Biochemist: The target is an Asp23/Gls24 family envelope stress response protein from a Candidatus Acetothermia bacterium. Its sequence is: MAEARVEVQLPFGRLVLRPEVLAAIVGKTVDQIEGVKLWHPKGFMGVLGGESGVELDFPEPGVISVNVKIAVMYGYPVHEVAQGVQQAVREALEGFAGVRAKEVNVYVQEVFLPELELEGGEDAAE

The starting design, a 66-residue minibinder, is: SERQLVLERTPDGDVRAYISEDGEPAREVYAEPNLAFLLDFAEDPGFEFYDPDGRRVPIEPVRSEQ

The predicted pose of the binder on its target:
Amino acid sequence: MAEARVEVQLPFGRLVLRPEVLAAIVGKTVDQIEGVKLWHPKGFMGVLGGESGVELDFPEPGVISVNVKIAVMYGYPVHEVAQGVQQAVREALEGFAGVRAKEVNVYVQEVFLPELELEGGEDAAE
Amino acid sequence: SERQLVLERTPDGDVRAYISEDGEPAREVYAEPNLAFLLDFAEDPGFEFYDPDGRRVPIEPVRSEQ
């Protein structure tokens, strides 16, 4: 794990993507999807550097396995959203030459409500 | 001398990557669609580039055509 990374061979050199960058790519991909956000554990575990809901494994050079935890907004079709996340994460990682995503597992950890309109509930009777 | 891996978004939406040495002409140009993700992470310390001689080279993102 400490030396886990992806190396991408280019004609003019070699790119090295360490786990923190790869996790950030996954998280950004998730956060770009409407109705979805990356799940974050609360408390002490949530403040660690690798705190995101992204777990990576590197079984061989150029091969990645991903476990990603997401939160889905109420009203979105959870199953379809999870499949969309899986596909988007796979495409983001496999877009690098020589990288294969062996597994991309998406776990829906929670469903959250949209931000409630702040209308002053006492001012506006239901 | 100072070398940089320059990541540049072209007007056509592609991303080009090339070596620049003290502002001198690029040695090689490489472009493909998946390089666009590199612009978003170019400043991350976990994102490294090594030239063919094995030397670590800084990454310089350029977003607009010059």
């Amino acid at each position: 794990m400490a030396e886990a990374r992806v190396e991408v061979q280019l004609p003019f050199g070699r790119l090295v993507l360490r786990p923190e960058v790869l996790a950030a790519i996954v998280g950004k991909t998730v956060d770009q999807i409407e109705g979805v956000k990356l799940w974050h554990p609360k408390g002490f575990m949530g403040v660690l550097g690798g705190e995101s809901g992204v777990e990576l494994d590197f079984p061989e050079p150029g091969v990645i396995s991903v476990n990603v935890k997401i939160a889905v907004m109420y009203g979105y079709p959870v199953h379809e959203v999870a499949q969309g996340v899986q596909q988007a994460v796979r495409e983001a990682l496999e877009g690098f030459a020589g990288v294969r995503a062996k597994e991309v597992n998406v776990y829906v950890q929670e469903v959250f409500l949209p931000e409630l309109e702040l209308e002053g509930g006492e001012d506006a009777a239901e | 001398s100072e070398r940089q891996l320059v990541l540049e978004r072209t007007p056509d939406g592609d991303v080009r990557a090339y070596i620049s040495e003290d502002g001198e002409p690029a040695r090689e140009v490489y472009a493909e669609p998946n390089l666009a993700f590199l612009l978003d992470f170019a400043e991350d310390p976990g994102f490294e580039f090594y030239d063919p001689d094995g030397r670590r080279v800084p990454i310089e993102p350029v977003r607009s055509e010059q």

What is the site like?

Structural biologist: Target strands present L10, L15 and L17, with F12 on a loop and V21, I25 and K28 on a neighbouring helix. The binder pairs its third strand with the target's backbone at R14, V16 and R18, and lays its helix against the target's. These structures and all the binding effects that follow are computed, not measured in a laboratory.

Biochemist: What does E32S do, in the loop before the binder's helix?

Structural biologist: It outperforms the start in silico and becomes the running best. Either side chain only grazes target G95, so local contacts don't explain the gain. Elsewhere, binder N34 gains a hydrogen bond to the backbone of target A92, and binder L38 reaches target L17.

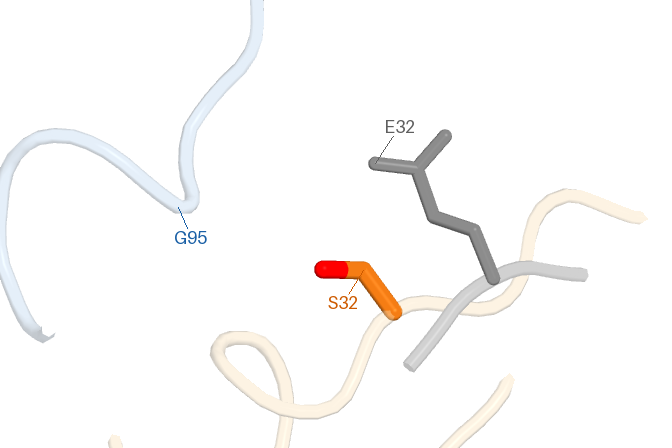
E32S beside target G95, with the old side chain gray, the new one orange and the target blue. In every panel, a dashed line is a polar contact in that particular model; the text follows the consensus of the predictions, so the two can differ.

Biochemist: And E28L/Y50W, in that loop and the third strand?

Structural biologist: The predicted effect is negative. Binder W50 keeps tyrosine's backbone hydrogen bond and its packing against target R14 and V16, while L28 loses a faint contact with target P11 and F12. Binder I19 and Y30 also lose some packing, but neither change can be singled out.

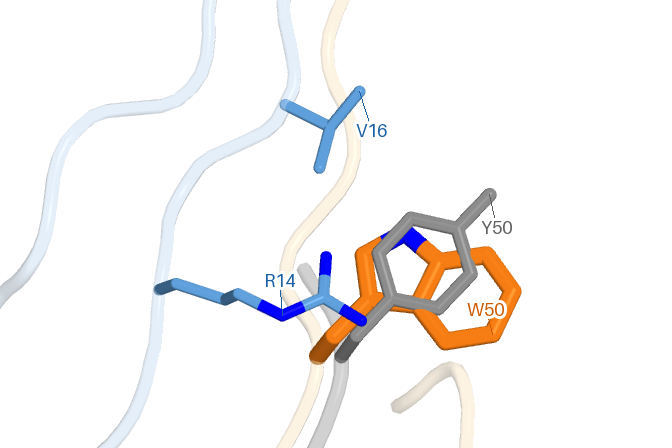
Y50W with target R14 and V16.

Biochemist: What about A17V/D51N, in the second and third strands?

Structural biologist: It underperforms the running best in silico. Binder V17 meets target F12 more fully than alanine does, and position 51 stays peripheral. However, binder F41 and D44 both leave target V21, which may outweigh the added packing.

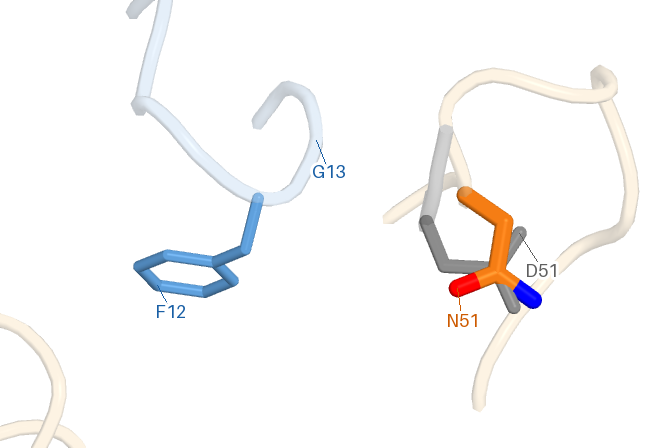
D51N near target F12 and G13.

Biochemist: How does F47G/F49L fare in the third strand?

Structural biologist: It is predicted to weaken binding greatly. Glycine removes the ring covering target L15 and L17, and leucine keeps target F12 and L15 but gives up G13 and R14. Less nonpolar surface is probably buried, and flexible glycine may also loosen the pairing strand.

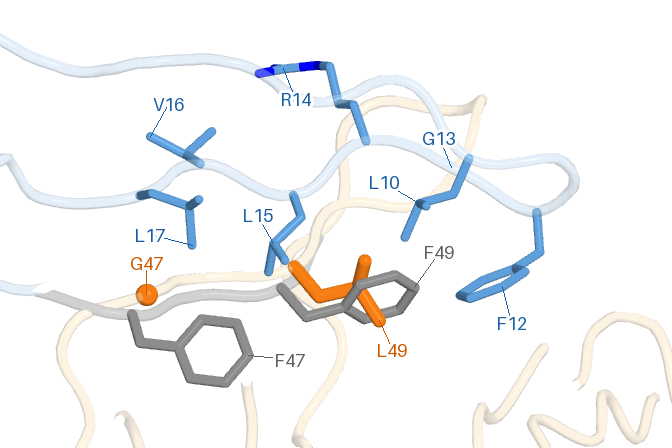
F47G/F49L along target L10 and F12 through L17.

Biochemist: What happens with D40S on the helix?

Structural biologist: This variant is less likely to bind, by the model. Aspartate forms a salt bridge with target K28, whereas neutral serine hardly reaches it. Losing that charge pair is the likely cost.

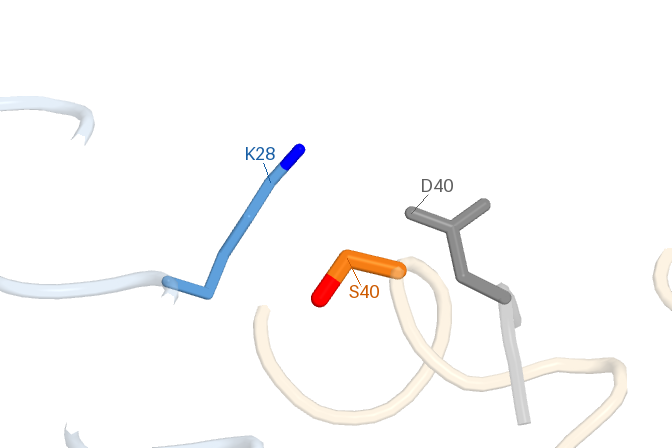
D40S opposite target K28.

Biochemist: And N34L/L38M, also on the helix?

Structural biologist: It is inferior by the score. Binder L34 still touches target F96, but its side chain cannot replace asparagine's hydrogen bond to target A92. Binder M38 trades target L17 and F96 for L15. Either loss could matter.

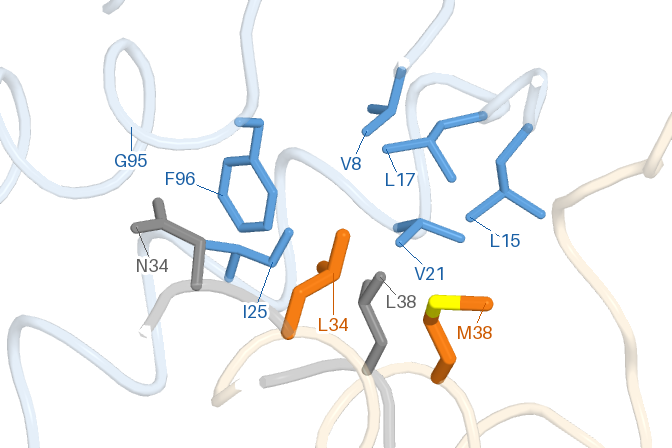
N34L/L38M among target L15, L17, G95 and F96.

Biochemist: What if two acids are shortened, with E28D/E48D?

Structural biologist: Binding is predicted to weaken. Binder D48 retains the backbone bond to target V16 and the salt bridge to R18, while D28 has no stable contact. The cost may be indirect, since the binder's D40 salt bridge and N34 hydrogen bond both disappear.

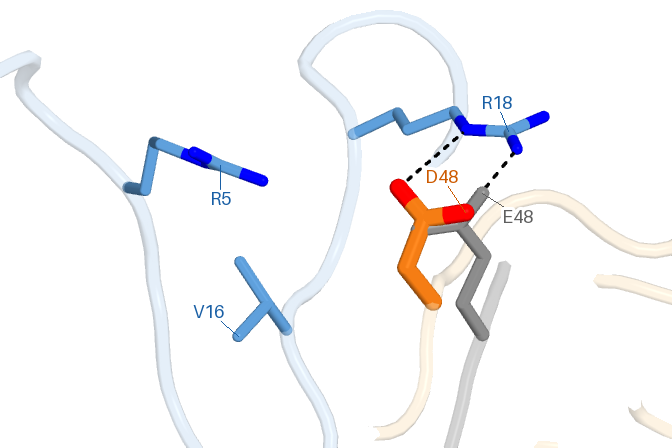
E48D with target R5, V16 and R18.

Biochemist: How about L5F/T10Y/A31E/P52L, across the first strand and loops?

Structural biologist: The predicted effect is positive, and all four join E32S in the running best. Binder F5 spans target L10, F12 and L15, where leucine reaches only F12. Binder L52 adds target G13 to proline's contact with F12. Binder positions 10 and 31 make no lasting contact, so fuller hydrophobic coverage is a plausible cause, though no change is isolated.

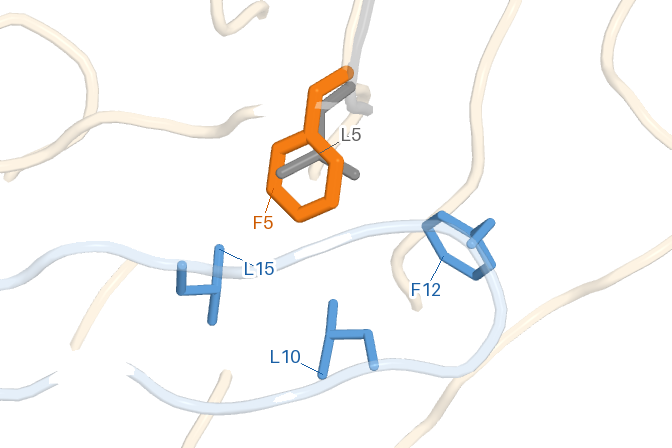
L5F with target L10, F12 and L15.

Biochemist: What does F5M/A17I/F37S/E48L do to the strands and helix?

Structural biologist: It underperforms badly in silico, with no reliable placement on the target. The changes remove the binder's F5 ring, its F37 packing against target I25, K28 and A92, and its salt bridge to target R18. Those combined losses may be too much.

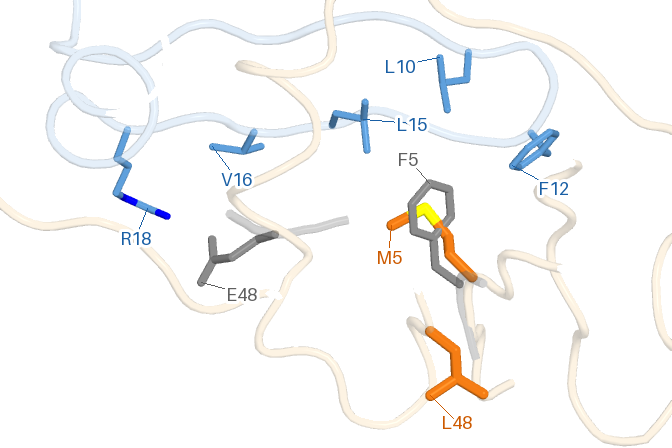
F5M and E48L laid onto the earlier design's pose, with target L10, F12, L15, V16 and R18.

Biochemist: And D51F alone?

Structural biologist: By the model, it is far less likely to bind, and its pose is uncertain. Binder D51 only brushes target F12 and G13, so lost contacts don't explain this. Perhaps a bulky ring disturbs the end of the pairing strand.

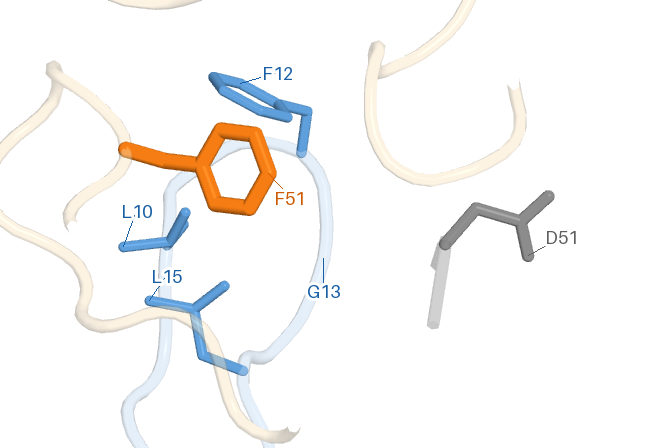
D51F laid onto the earlier design's pose, near target L10, F12, G13 and L15.

Biochemist: What comes of E28Q in the loop?

Structural biologist: The predicted effect is neutral, so the running best stays. Glutamate and glutamine both rest against target F12, suggesting that this contact needs no charge.

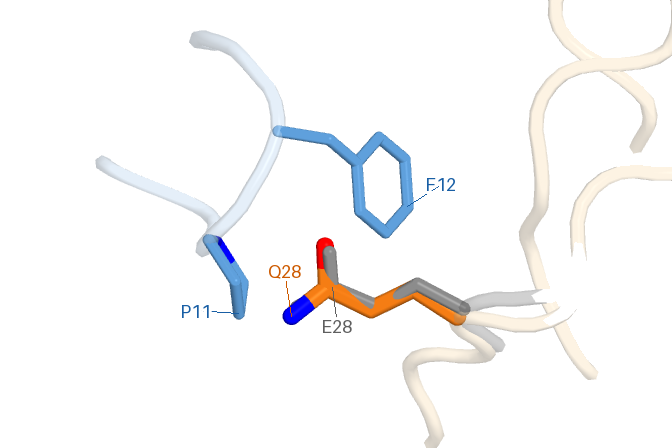
E28Q beside target P11 and F12.

Biochemist: And D44T, just after the helix?

Structural biologist: It is about level by the score and isn't kept. Threonine preserves packing with target V21 and removes a negative charge near target E20. That repulsion may be minor, or its relief offset by other shifts, including the loss of binder N34's hydrogen bond.

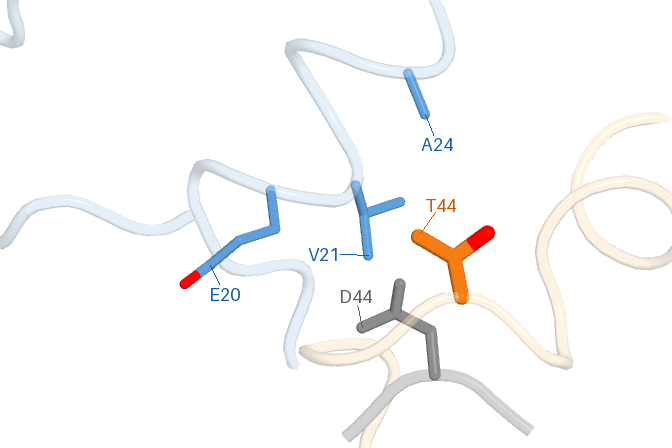
D44T near target E20, V21 and A24.

Biochemist: How does F5V/E28S/F47D/L52K compare?

Structural biologist: It is far inferior by the score, and no dependable complex emerges. Valine shrinks a side chain covering target L10, F12 and L15, while binder positions 47 and 52 become charged where they previously made nonpolar contacts. Burying unpaired charges is costly, which may contribute.

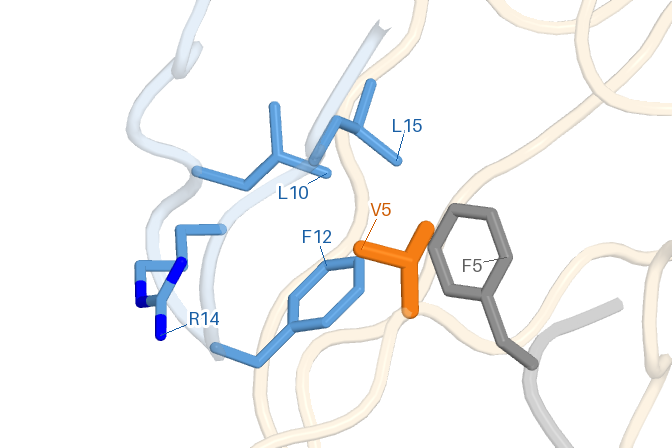
F5V laid onto the earlier design's pose, with target L10, F12, R14 and L15.

Biochemist: What about swapping the third strand's aromatics, F49Y/Y50F?

Structural biologist: The predicted effect is strongly negative, leaving the new contacts uncertain. In the running best, binder F49 lies against target F12 through L15, and Y50 against target R14 and V16. An added hydroxyl may fit poorly at 49, or the removed one may matter at 50.

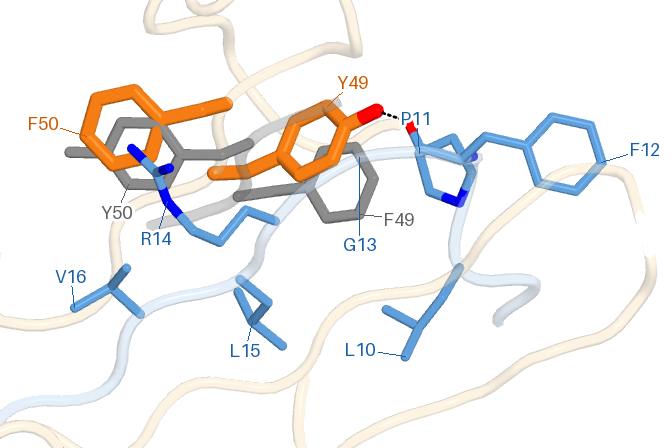
F49Y/Y50F along target L10 through V16.

Biochemist: And L38W/Y50M/D51Q/L52M?

Structural biologist: It is predicted to weaken binding sharply, without a trustworthy pose. Tryptophan may crowd the spot where binder L38 meets target L17 and F96. But the binder also loses its Y50 ring and changes both following residues, so the cause is unresolved.

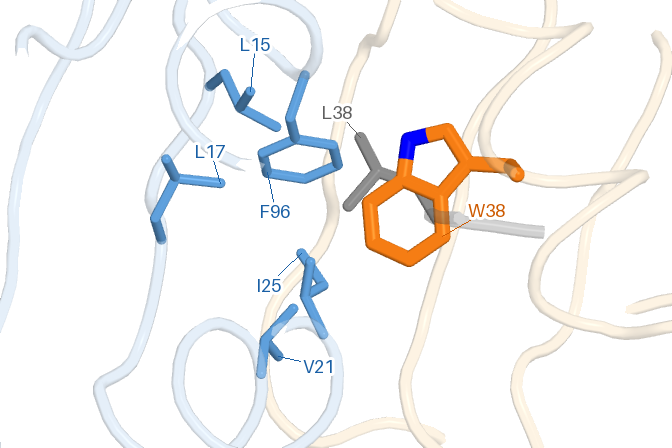
L38W among target L15, L17, V21, I25 and F96.

Biochemist: What does D40E do on the helix?

Structural biologist: It roughly matches the running best in silico and isn't carried forward. Glutamate keeps the salt bridge to target K28. Taken with D40S, this suggests that charge matters more than length here.

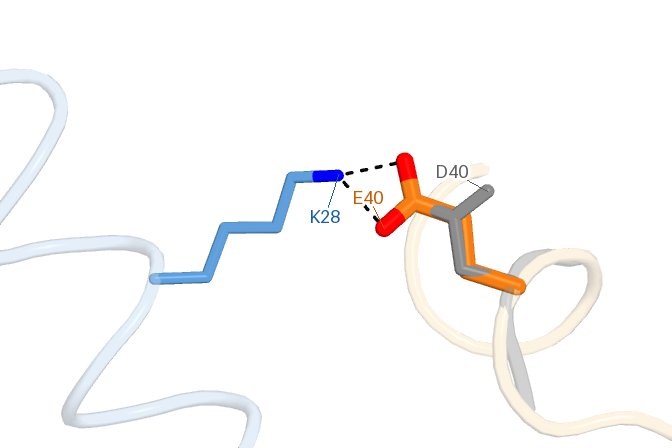
D40E opposite target K28.

Biochemist: How about R27T/F37M, in the loop and helix?

Structural biologist: The pair is predicted to strengthen binding and becomes the running best. Binder T27 settles against target F12, whereas arginine has no steady contact, and binder E28 leaves that ring. Binder M37 keeps target I25 and K28 but drops A92. The new loop packing or methionine's flexibility could be responsible.

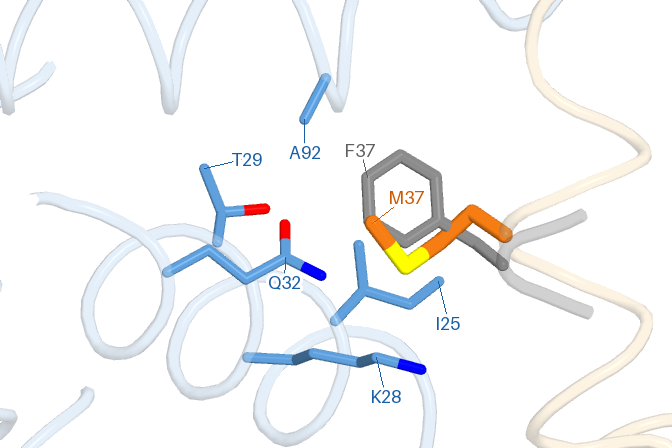
F37M with target I25, K28, T29, Q32 and A92.

Biochemist: Which design is best overall?

Structural biologist: The one carrying L5F/T10Y/R27T/A31E/E32S/F37M/P52L. It far outperforms the start in silico and has a confidently predicted interface. Its sequence is: SERQFVLERYPDGDVRAYISEDGEPATEVYESPNLAMLLDFAEDPGFEFYDLDGRRVPIEPVRSEQ

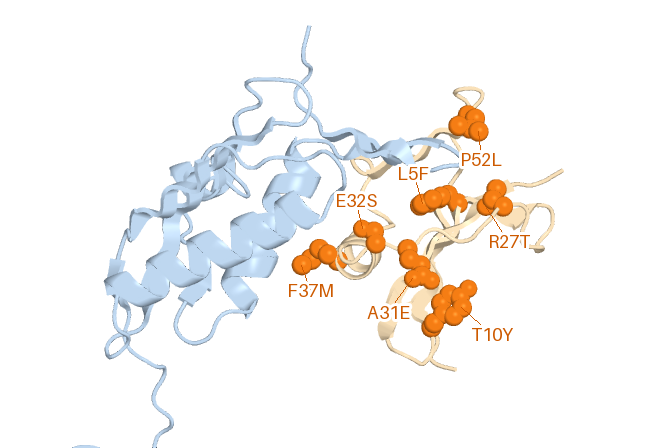
The final complex, with the target pale blue, the binder pale orange and side chains that differ from the start as orange spheres.

Biochemist: So what does this target want from a binder?

Structural biologist: The predictions favor backbone pairing through binder G46, E48 and Y50, with F47 and F49 covering the target's nonpolar strand face. They favor surrounding target F12 with largely hydrophobic side chains, here binder F5, I19, T27, Y30 and L52. On the binder's helix, they favor nonpolar M37, L38 and F41, a hydrogen bond donor at 34, and an acid at 40 facing target K28. Another acid, at binder position 48, pairs with target R18.

Binder positions 28 and 44 tolerate the neutral polar replacements tried alone. The predictions disfavor serine at 40 and phenylalanine at 51. On the less direct evidence of combined changes, they also argue against glycine or aspartate at 47, shrinking F5, and replacing L38, F49 or Y50.